The target is CdiI from Gammaproteobacteria: MADFEYYIKVGMALRCNSEGLWYLSMGDQVFFLQEEESFWRVLVLLEKPYEEVREKLEGGFCYLNVVLAGLDSESDYWIGLALSWIEQGGVEVSDVLLARLEGVVEGRSASQKNRHKAFSVLRKTGG

The starting nanobody, numbered sequentially along its chain: QLQLVESGGGLVQPGGSLRLSCEASGFTYYKNSDYWYRQAPGKQRELVAFISSDGTTYYADSVKGRFTISRDNAKNTVYLQMNSLRPEDTAIYYCAKEVYPRPLPGTYWGKGTPVTVSS

Folding the sequences together gives this model.
């Protein structure tokens, strides 16, 4: 596979190597995006519309894991942005996503507004 | 308290083998990614190997085929088996582990274990 490179900002580049492994370069450090939890390092992607990010990164990138990291962040700001990507049709509904949305509804990190949004997604899905 | 402790370093002749260990304590999440870095005198720290919770691995080109990273989850320990060692492998070796979301997102580092490959 050809290497891929996308600069998120100065000093922060998202890359995919010839083996298909996605990673973030920051100075002399490399952070592989293999664990669901590791995607917290690219939460900043949620600050752009889903379509814009999807167009830049194309296939092979796990957009679901960005959303899941946002929902797990314990931050109303990131939770809200993750929910916005879901509303934009950025990820398909799955059992993993539904479980995390239940966690948002039942947890203490989200505002009432965002808990309601999460609940609304849960109600719309037939599973 | 979160701690990583490396062991297994030392002096070895070229062509020899060493197995480094990185024992983690205070970590309650099993989905953390694990890394080995090294830093030779006068050089920047460089990535050596990586292993994910599902067993996906990465190796720097300079060590492919000679080094193997592995993990024993029951012991909360990550290993680096180093075979066919060369003088250019001389460095302080560091393990590192990612943490998210608790207690604080980031990368945690061990204090390092020195490896010297010399006749």
């Amino acid at each position: 596979m050809a290497d891929f490179e996308y600069y998120i900002k100065v000093g922060m580049a998202l890359r995919c190597n010839s083996e298909g492994l996605w990673y973030l370069s920051m100075g002399d450090q490399v952070f592989f995006l293999q664990e669901e939890e590791s995607f917290w390092r690219v939460l900043v992607l949620l600050e752009k519309p889903y379509e814009e990010v999807r167009e830049k990164l194309e296939g092979g990138f796990c957009y679901l894991n960005v959303v899941l990291a946002g929902l797990d962040s314990e931050s109303d700001y990131w939770i809200g942005l993750a929910l916005s990507w879901i509303e934009q049709g950025g990820v398909e509904v799955s059992d993993v996503l539904l479980a995390r949305l239940e966690g948002v509804v039942e947890g203490r990190s989200a505002s009432q507004k965002n808990r309601h949004k999460a609940f609304s997604v849960l109600r719309k899905t037939g599973g | 308290q979160l701690q990583l402790v490396e062991s297994g370093g030392g002096l070895v002749q070229p062509g020899g083998s060493l197995r480094l260990s990185c024992e983690a304590s205070g970590f309650t999440y099993y989905k953390n990614s694990d890394y080995w870095y090294r830093q030779a005198p006068g050089k920047q720290r460089e990535l050596v190997a990586f292993i994910s919770s599902d067993g996906t691995t990465y190796y720097a080109d300079s060590v492919k085929g000679r080094f193997t990273i592995s993990r024993d989850n029951a012991k909360n320990t990550v290993y680096l088996q180093m075979n066919s060692l060369r003088p250019e492998d001389t460095a302080i070796y560091y393990c590192a582990k990612e943490v998210y979301p608790r207690p604080l997102p980031g990368t945690y580092w061990g204090k390092g274990t020195p490896v010297t490959v010399s006749s």

All structures and outcomes here were computed rather than measured, so read every effect on binding as a prediction.

## Step 1: Tyr58Ile and Tyr100His

The binder's Tyr58, in CDR2, rested against target Leu21 and Phe32. Its Tyr100, in CDR3, lay against target Glu37 and Trp40 and hydrogen-bonded to the backbone of Ala69 and Ser73. With both replaced, predicted binding fell sharply, and the starting design remained the incumbent. The variant could not be placed reliably on the target. Lost aromatic packing is a plausible cause, but the two edits cannot be separated here.

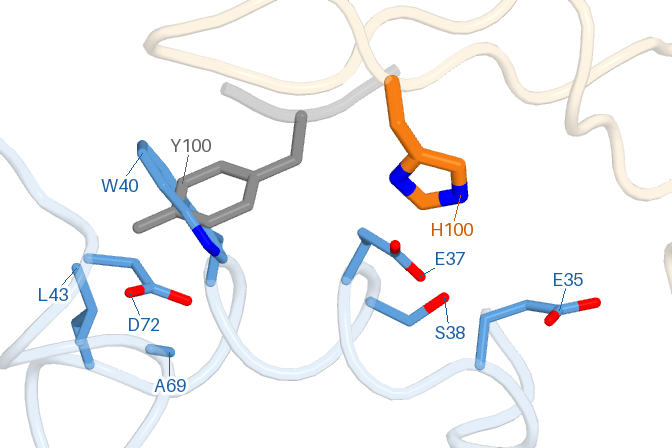
Tyr100His, with the old side chain in gray, the new one in orange, and target residues including Glu37, Trp40 and Ala69 in blue. Each close-up shows one of several predicted models, with close polar atoms joined by dashes; the text counts only contacts that most of the models share.

## Step 2: Tyr35His

Tyr35 in CDR1 both packed against target Phe32 and hydrogen-bonded to its backbone. Histidine was strongly disfavored by the calculation. No dependable pose emerged, perhaps because the shorter side chain could not supply both interactions.

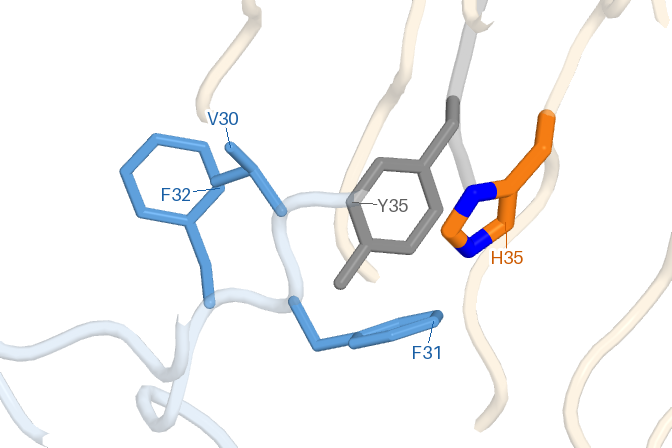
Tyr35His beside target Val30, Phe31 and Phe32.

## Step 3: Tyr35Leu

The same tyrosine, with its two contacts to target Phe32, was next exchanged for leucine. Computed binding went far down. The binding geometry was again uncertain, but the result suggests that hydrophobicity alone could not replace the ring and its hydroxyl.

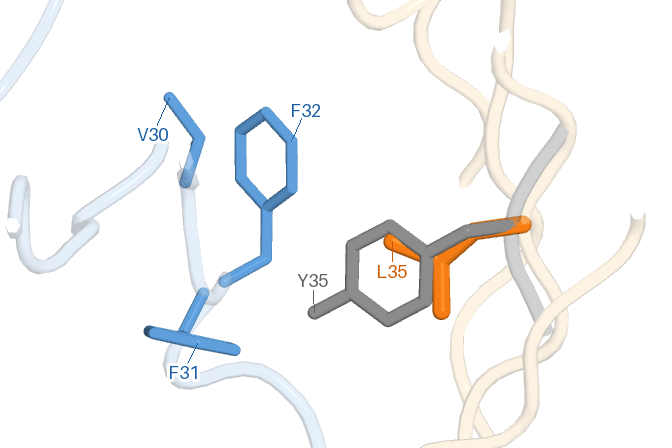
Tyr35Leu laid onto the earlier pose, near target Val30, Phe31 and Phe32.

## Step 4: Pro103Lys

Pro103 in CDR3 had no consistent contact with the target. Lysine improved predicted binding, and this variant became the incumbent. Lys103 formed a salt bridge with target Asp72, which probably outweighed its proximity to the positive target Arg100.

Other contacts shifted too and may have contributed. Binder Lys31 gained a salt bridge to target Glu37, binder Arg45 met target Asp28, and binder Tyr100 traded target Trp40 for Glu35. The bridge from binder Arg102 to target Glu74 was lost.

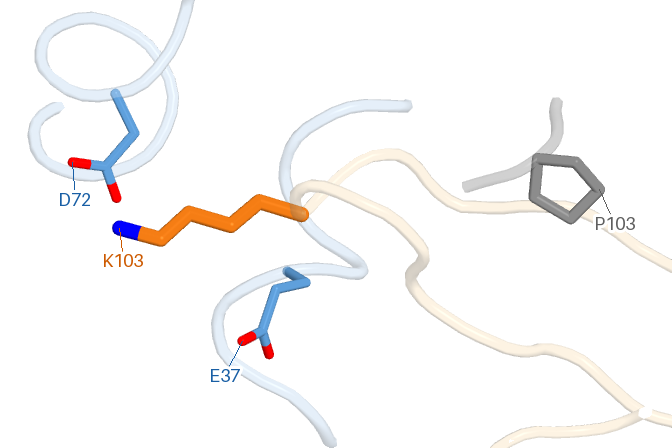
Pro103Lys near target Glu37 and Asp72, with the old binder laid onto the new pose.

## Step 5: Asp54Ser

Asp54 in CDR2 only grazed target Glu35. Serine was favored by the calculation and carried forward. It made just as little contact, so contacts do not explain the gain, though removing a negative charge near a glutamate may have eased repulsion.

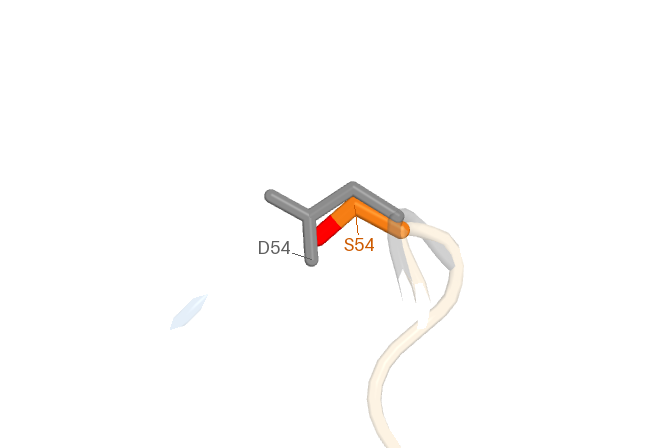
Asp54Ser, with no target residue close enough to draw.

## Step 6: Ser52Tyr and Tyr58Asp

In CDR2, Ser52 sat against target Gln34 and Tyr58 against target Phe32. Editing both greatly reduced predicted binding. Without a trustworthy pose the cause is a guess: tyrosine may have crowded a small site, or aspartate may have been a poor neighbor for a phenyl ring.

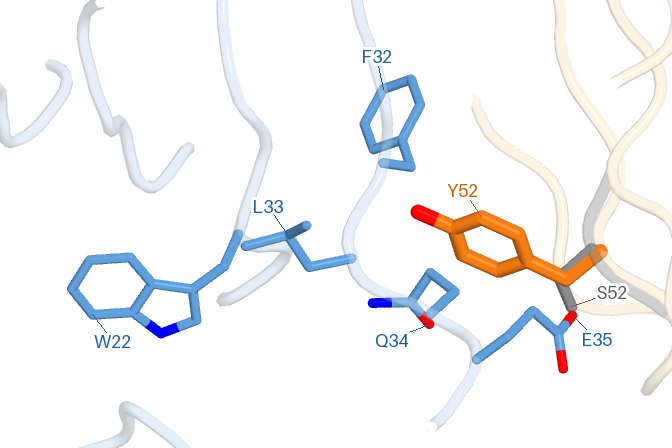
Ser52Tyr laid onto the earlier pose, near target Phe32, Gln34 and Glu35.

## Step 7: Phe50Leu and Ser53Gly

Also in CDR2, Phe50 covered target Phe32 and Gln34, while Ser53 hydrogen-bonded to target Glu35 through both backbone and side chain. The calculation strongly disfavored this pair of edits. It gave no reliable complex. Leucine offers less packing surface, and glycine removes a hydroxyl and loosens the backbone, so either could have been responsible.

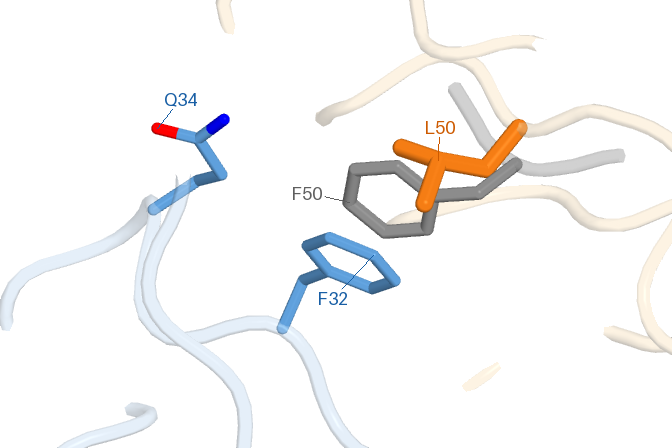
Phe50Leu beside target Phe32 and Gln34.

## Step 8: Tyr35Ala and Ser53Tyr

Binder Tyr35 now touched target Val30 as well as Phe32, and binder Ser53 still bonded to target Glu35. Computed binding dropped steeply when both were changed. Ala35 had no stable contact, and Tyr53 leaned on Glu35 while binder Ser52 and Ser54 took over the hydrogen bonding. Binder Phe50 and Ser52 also lost target Gln34. Given steps 2 and 3, removing Tyr35 is a likely contributor, although this pair did not isolate it.

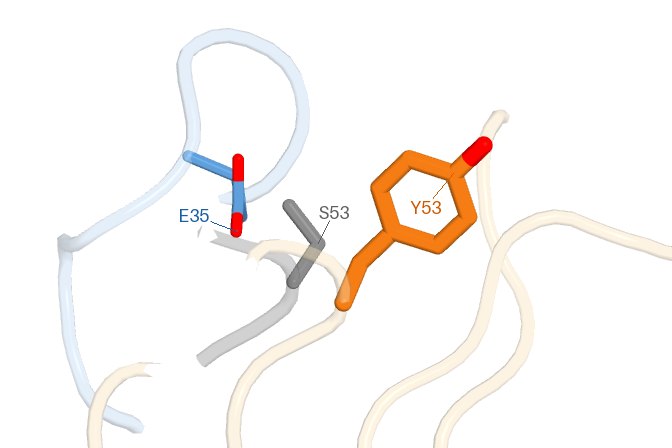
Ser53Tyr next to target Glu35.

## Step 9: Ser52Lys and Ser53Asn

These adjacent CDR2 serines contacted target Gln34 and Glu35, respectively. Predicted binding was much reduced, and the model settled on no convincing pose. As in step 6, a large residue at position 52 may have fitted poorly, but it was never tested alone.

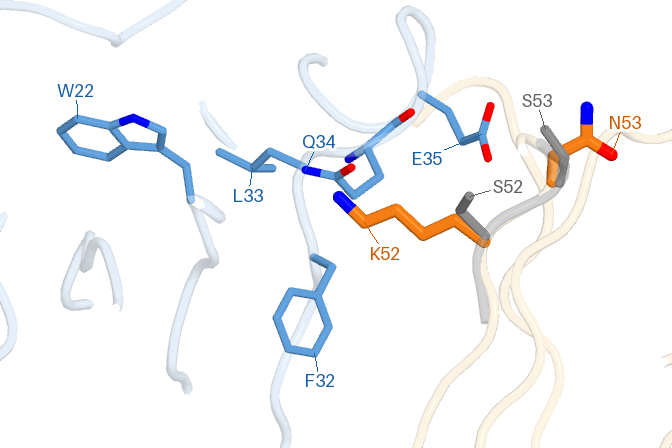
Ser52Lys and Ser53Asn laid onto the earlier pose, near target Gln34 and Glu35.

## Step 10: Thr56Ile and Leu104Arg

Thr56 in CDR2 lightly brushed target Leu21 and Gln34, and Leu104 in CDR3 had no lasting contact. Computed binding went up, and both edits entered the incumbent. Ile56 packed against target Leu21 and Arg104 against target Trp40, while binder Lys103 was once more close to target Arg100. Isoleucine suits a hydrophobic neighbor, and arginine can lie favorably along an indole ring, so either or both could have helped.

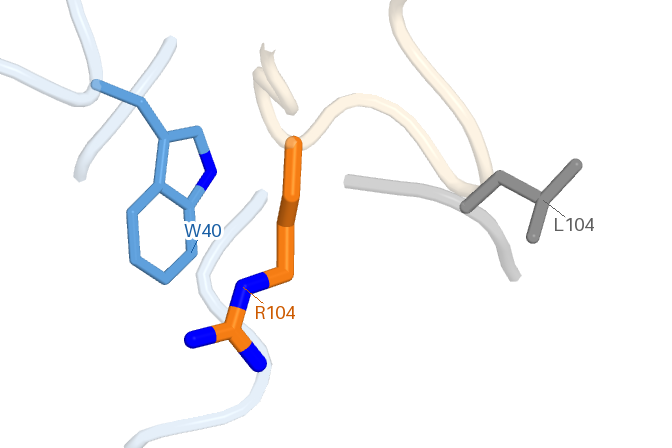
Leu104Arg beside target Trp40, with the old binder laid onto the new pose.

## Step 11: Tyr35Leu

In the new incumbent, Tyr35 spanned target Val30, Phe31 and Phe32 and kept its hydrogen bond to the Phe32 backbone. Leucine reduced predicted binding, though less severely than in step 3. It touched only Phe32 and made no hydrogen bond, which probably explains the loss. Binder Tyr58 also replaced Ile56 against target Leu21.

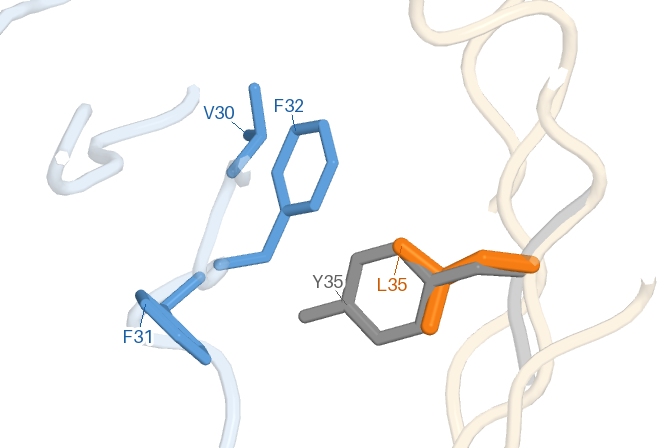
Tyr35Leu facing target Val30, Phe31 and Phe32.

## Step 12: Lys31Glu and Pro105Asp

Lys31 in CDR1 lay against target Glu35 and Glu37, forming a salt bridge with the latter. Pro105 in CDR3 rested on target Trp40 and Arg41. The two acidic replacements were heavily disfavored by the calculation. Neither held a contact, and binder Arg104 lost Trp40. Repulsion at position 31 and lost proline packing are both plausible causes.

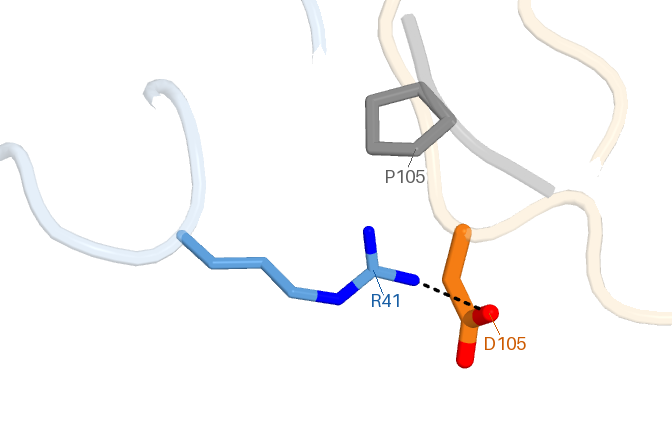
Pro105Asp near target Arg41, with the old binder laid onto the new pose.

## Step 13: Lys31Tyr

This edit changed only Lys31, the binder's partner for target Glu35 and Glu37. Computed binding went down. Tyrosine still touched Glu37 but could not form the salt bridge. New contacts from binder Ser33 to target Glu35 and from binder Glu98 to target Phe31 did not compensate, suggesting that positive charge mattered at this acidic patch.

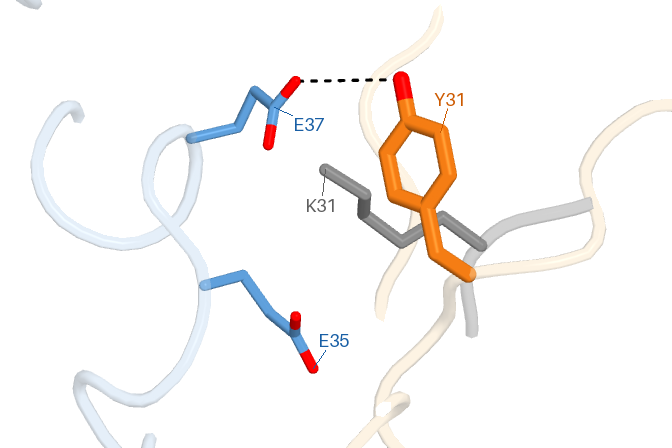
Lys31Tyr beside target Glu35 and Glu37.

## Step 14: Tyr100Gln

Binder Tyr100 lay across target Glu35, Glu37 and Ser38. Glutamine brought a large reduction in predicted binding. It reached only Glu37, and binder Lys31 lost both its packing and its salt bridge. The ring may therefore have supported neighboring contacts as well as making its own.

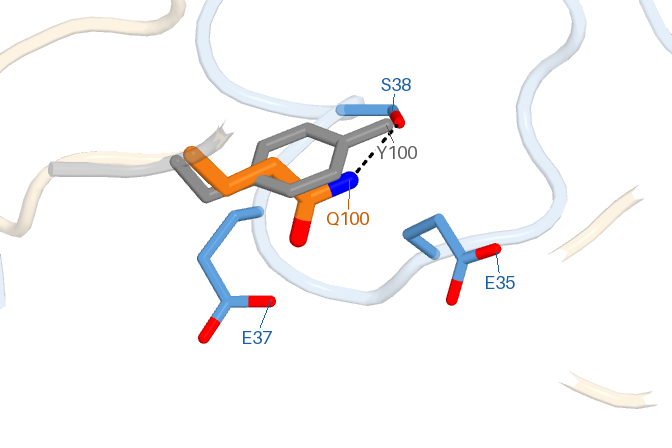
Tyr100Gln near target Glu35, Glu37 and Ser38.

## Step 15: Ser53His

By now, binder Ser53 bonded to target Glu35 only through its own backbone. Predicted binding was essentially unchanged with histidine, and the incumbent kept serine. The hydrogen bond survived, presumably because it did not require a particular side chain.

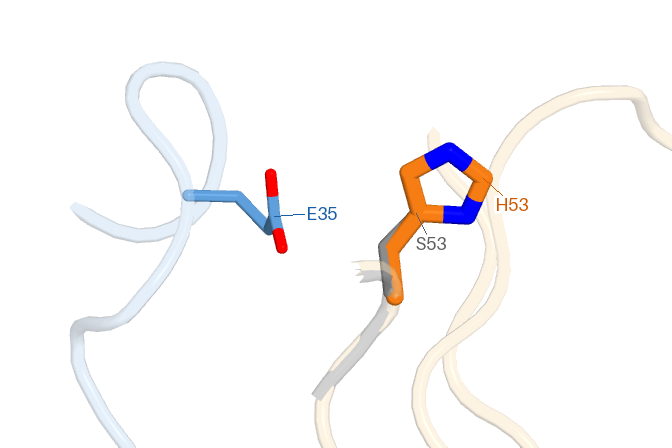
Ser53His next to target Glu35.

## Step 16: Lys103Tyr

Binder Lys103 touched target Glu37 and formed a salt bridge with target Asp72, close to target Arg100. The calculation disfavored tyrosine. It found no consistent partner, and binder Lys31, Ser52 and Ile56 each lost a packing contact, although binder Glu98 and Pro101 each gained one. As in step 4, the salt bridge appeared to be worth the nearby like charge.

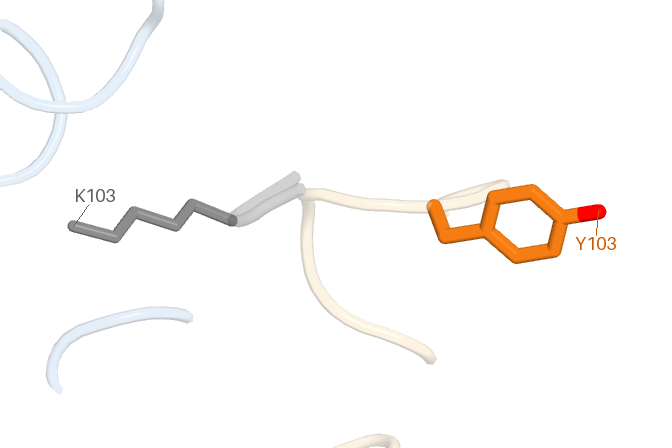
Lys103Tyr, with the old binder laid onto the new pose and no target residue near enough to draw.

## Step 17: Ile56Val

Ile56 in CDR2 sat against target Leu21. Shortening it to valine left computed binding about level, so isoleucine stayed. Valine kept the contact, suggesting that either branched hydrophobic side chain was enough.

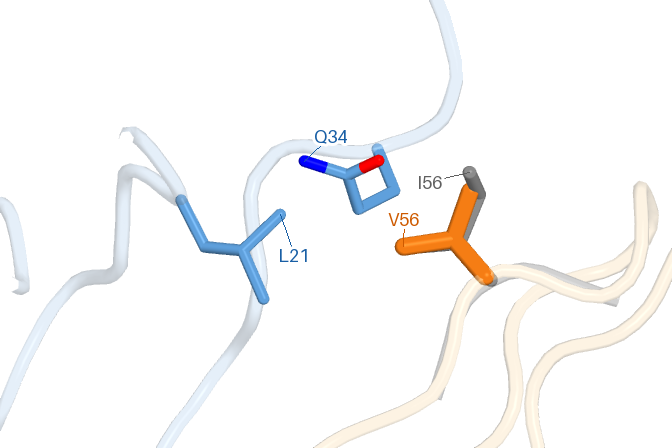
Ile56Val beside target Leu21 and Gln34.

## Step 18: Tyr35Val

Binder Tyr35, packed along and hydrogen-bonded to the target strand from Val30 to Phe32, was changed to valine. Predicted binding fell a long way. Valine held no regular contact, probably being too short to reach the strand, and binder Tyr58 again took over target Leu21 from Ile56.

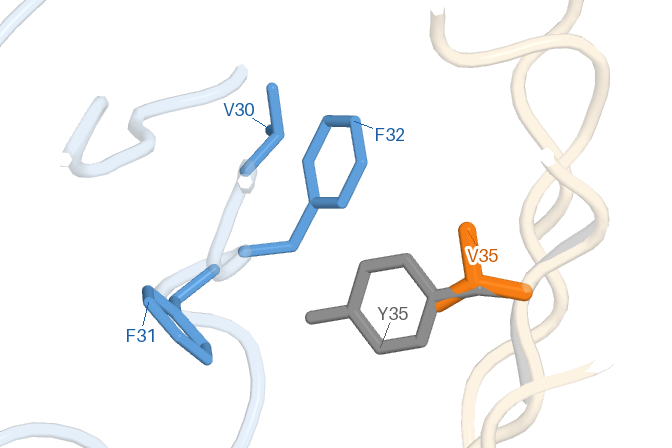
Tyr35Val facing target Val30, Phe31 and Phe32.

## The final design and what CdiI wants

The best design was the incumbent from step 10, carrying Asp54Ser, Thr56Ile, Pro103Lys and Leu104Arg. Its predicted binding was greatly improved over the start, and its interface was modeled with confidence.

Its sequence: QLQLVESGGGLVQPGGSLRLSCEASGFTYYKNSDYWYRQAPGKQRELVAFISSSGITYYADSVKGRFTISRDNAKNTVYLQMNSLRPEDTAIYYCAKEVYPRKRPGTYWGKGTPVTVSS

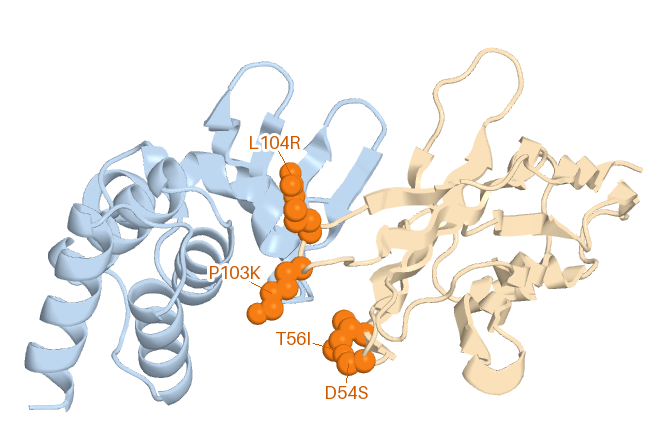
The final complex, with the target in pale blue, the binder in pale orange, and side chains that differ from the start as orange spheres.

Against the target strand from Val30 to Phe32, the predictions favor tyrosine at binder position 35, where every replacement did worse. Binder Tyr37, Leu47, Phe50 and Tyr58 also contacted this strand, though none was edited alone. At the target's acidic patch of Glu35, Glu37 and Asp72, they favor the binder's Tyr100 ring together with lysines at 31 and 103.

Around that core, the models support isoleucine or valine at binder position 56 against target Leu21, and serine over aspartate at 54. Binder Arg104 and Pro105 covered target Trp40, although the evidence for each came from paired edits. Binder position 53 tolerated histidine with its backbone hydrogen bond intact.

The predictions argue against shrinking binder Tyr35 or Tyr100, removing either lysine, or placing acidic side chains near the target's glutamates. Less certainly, they also disfavor bulk at binder position 52.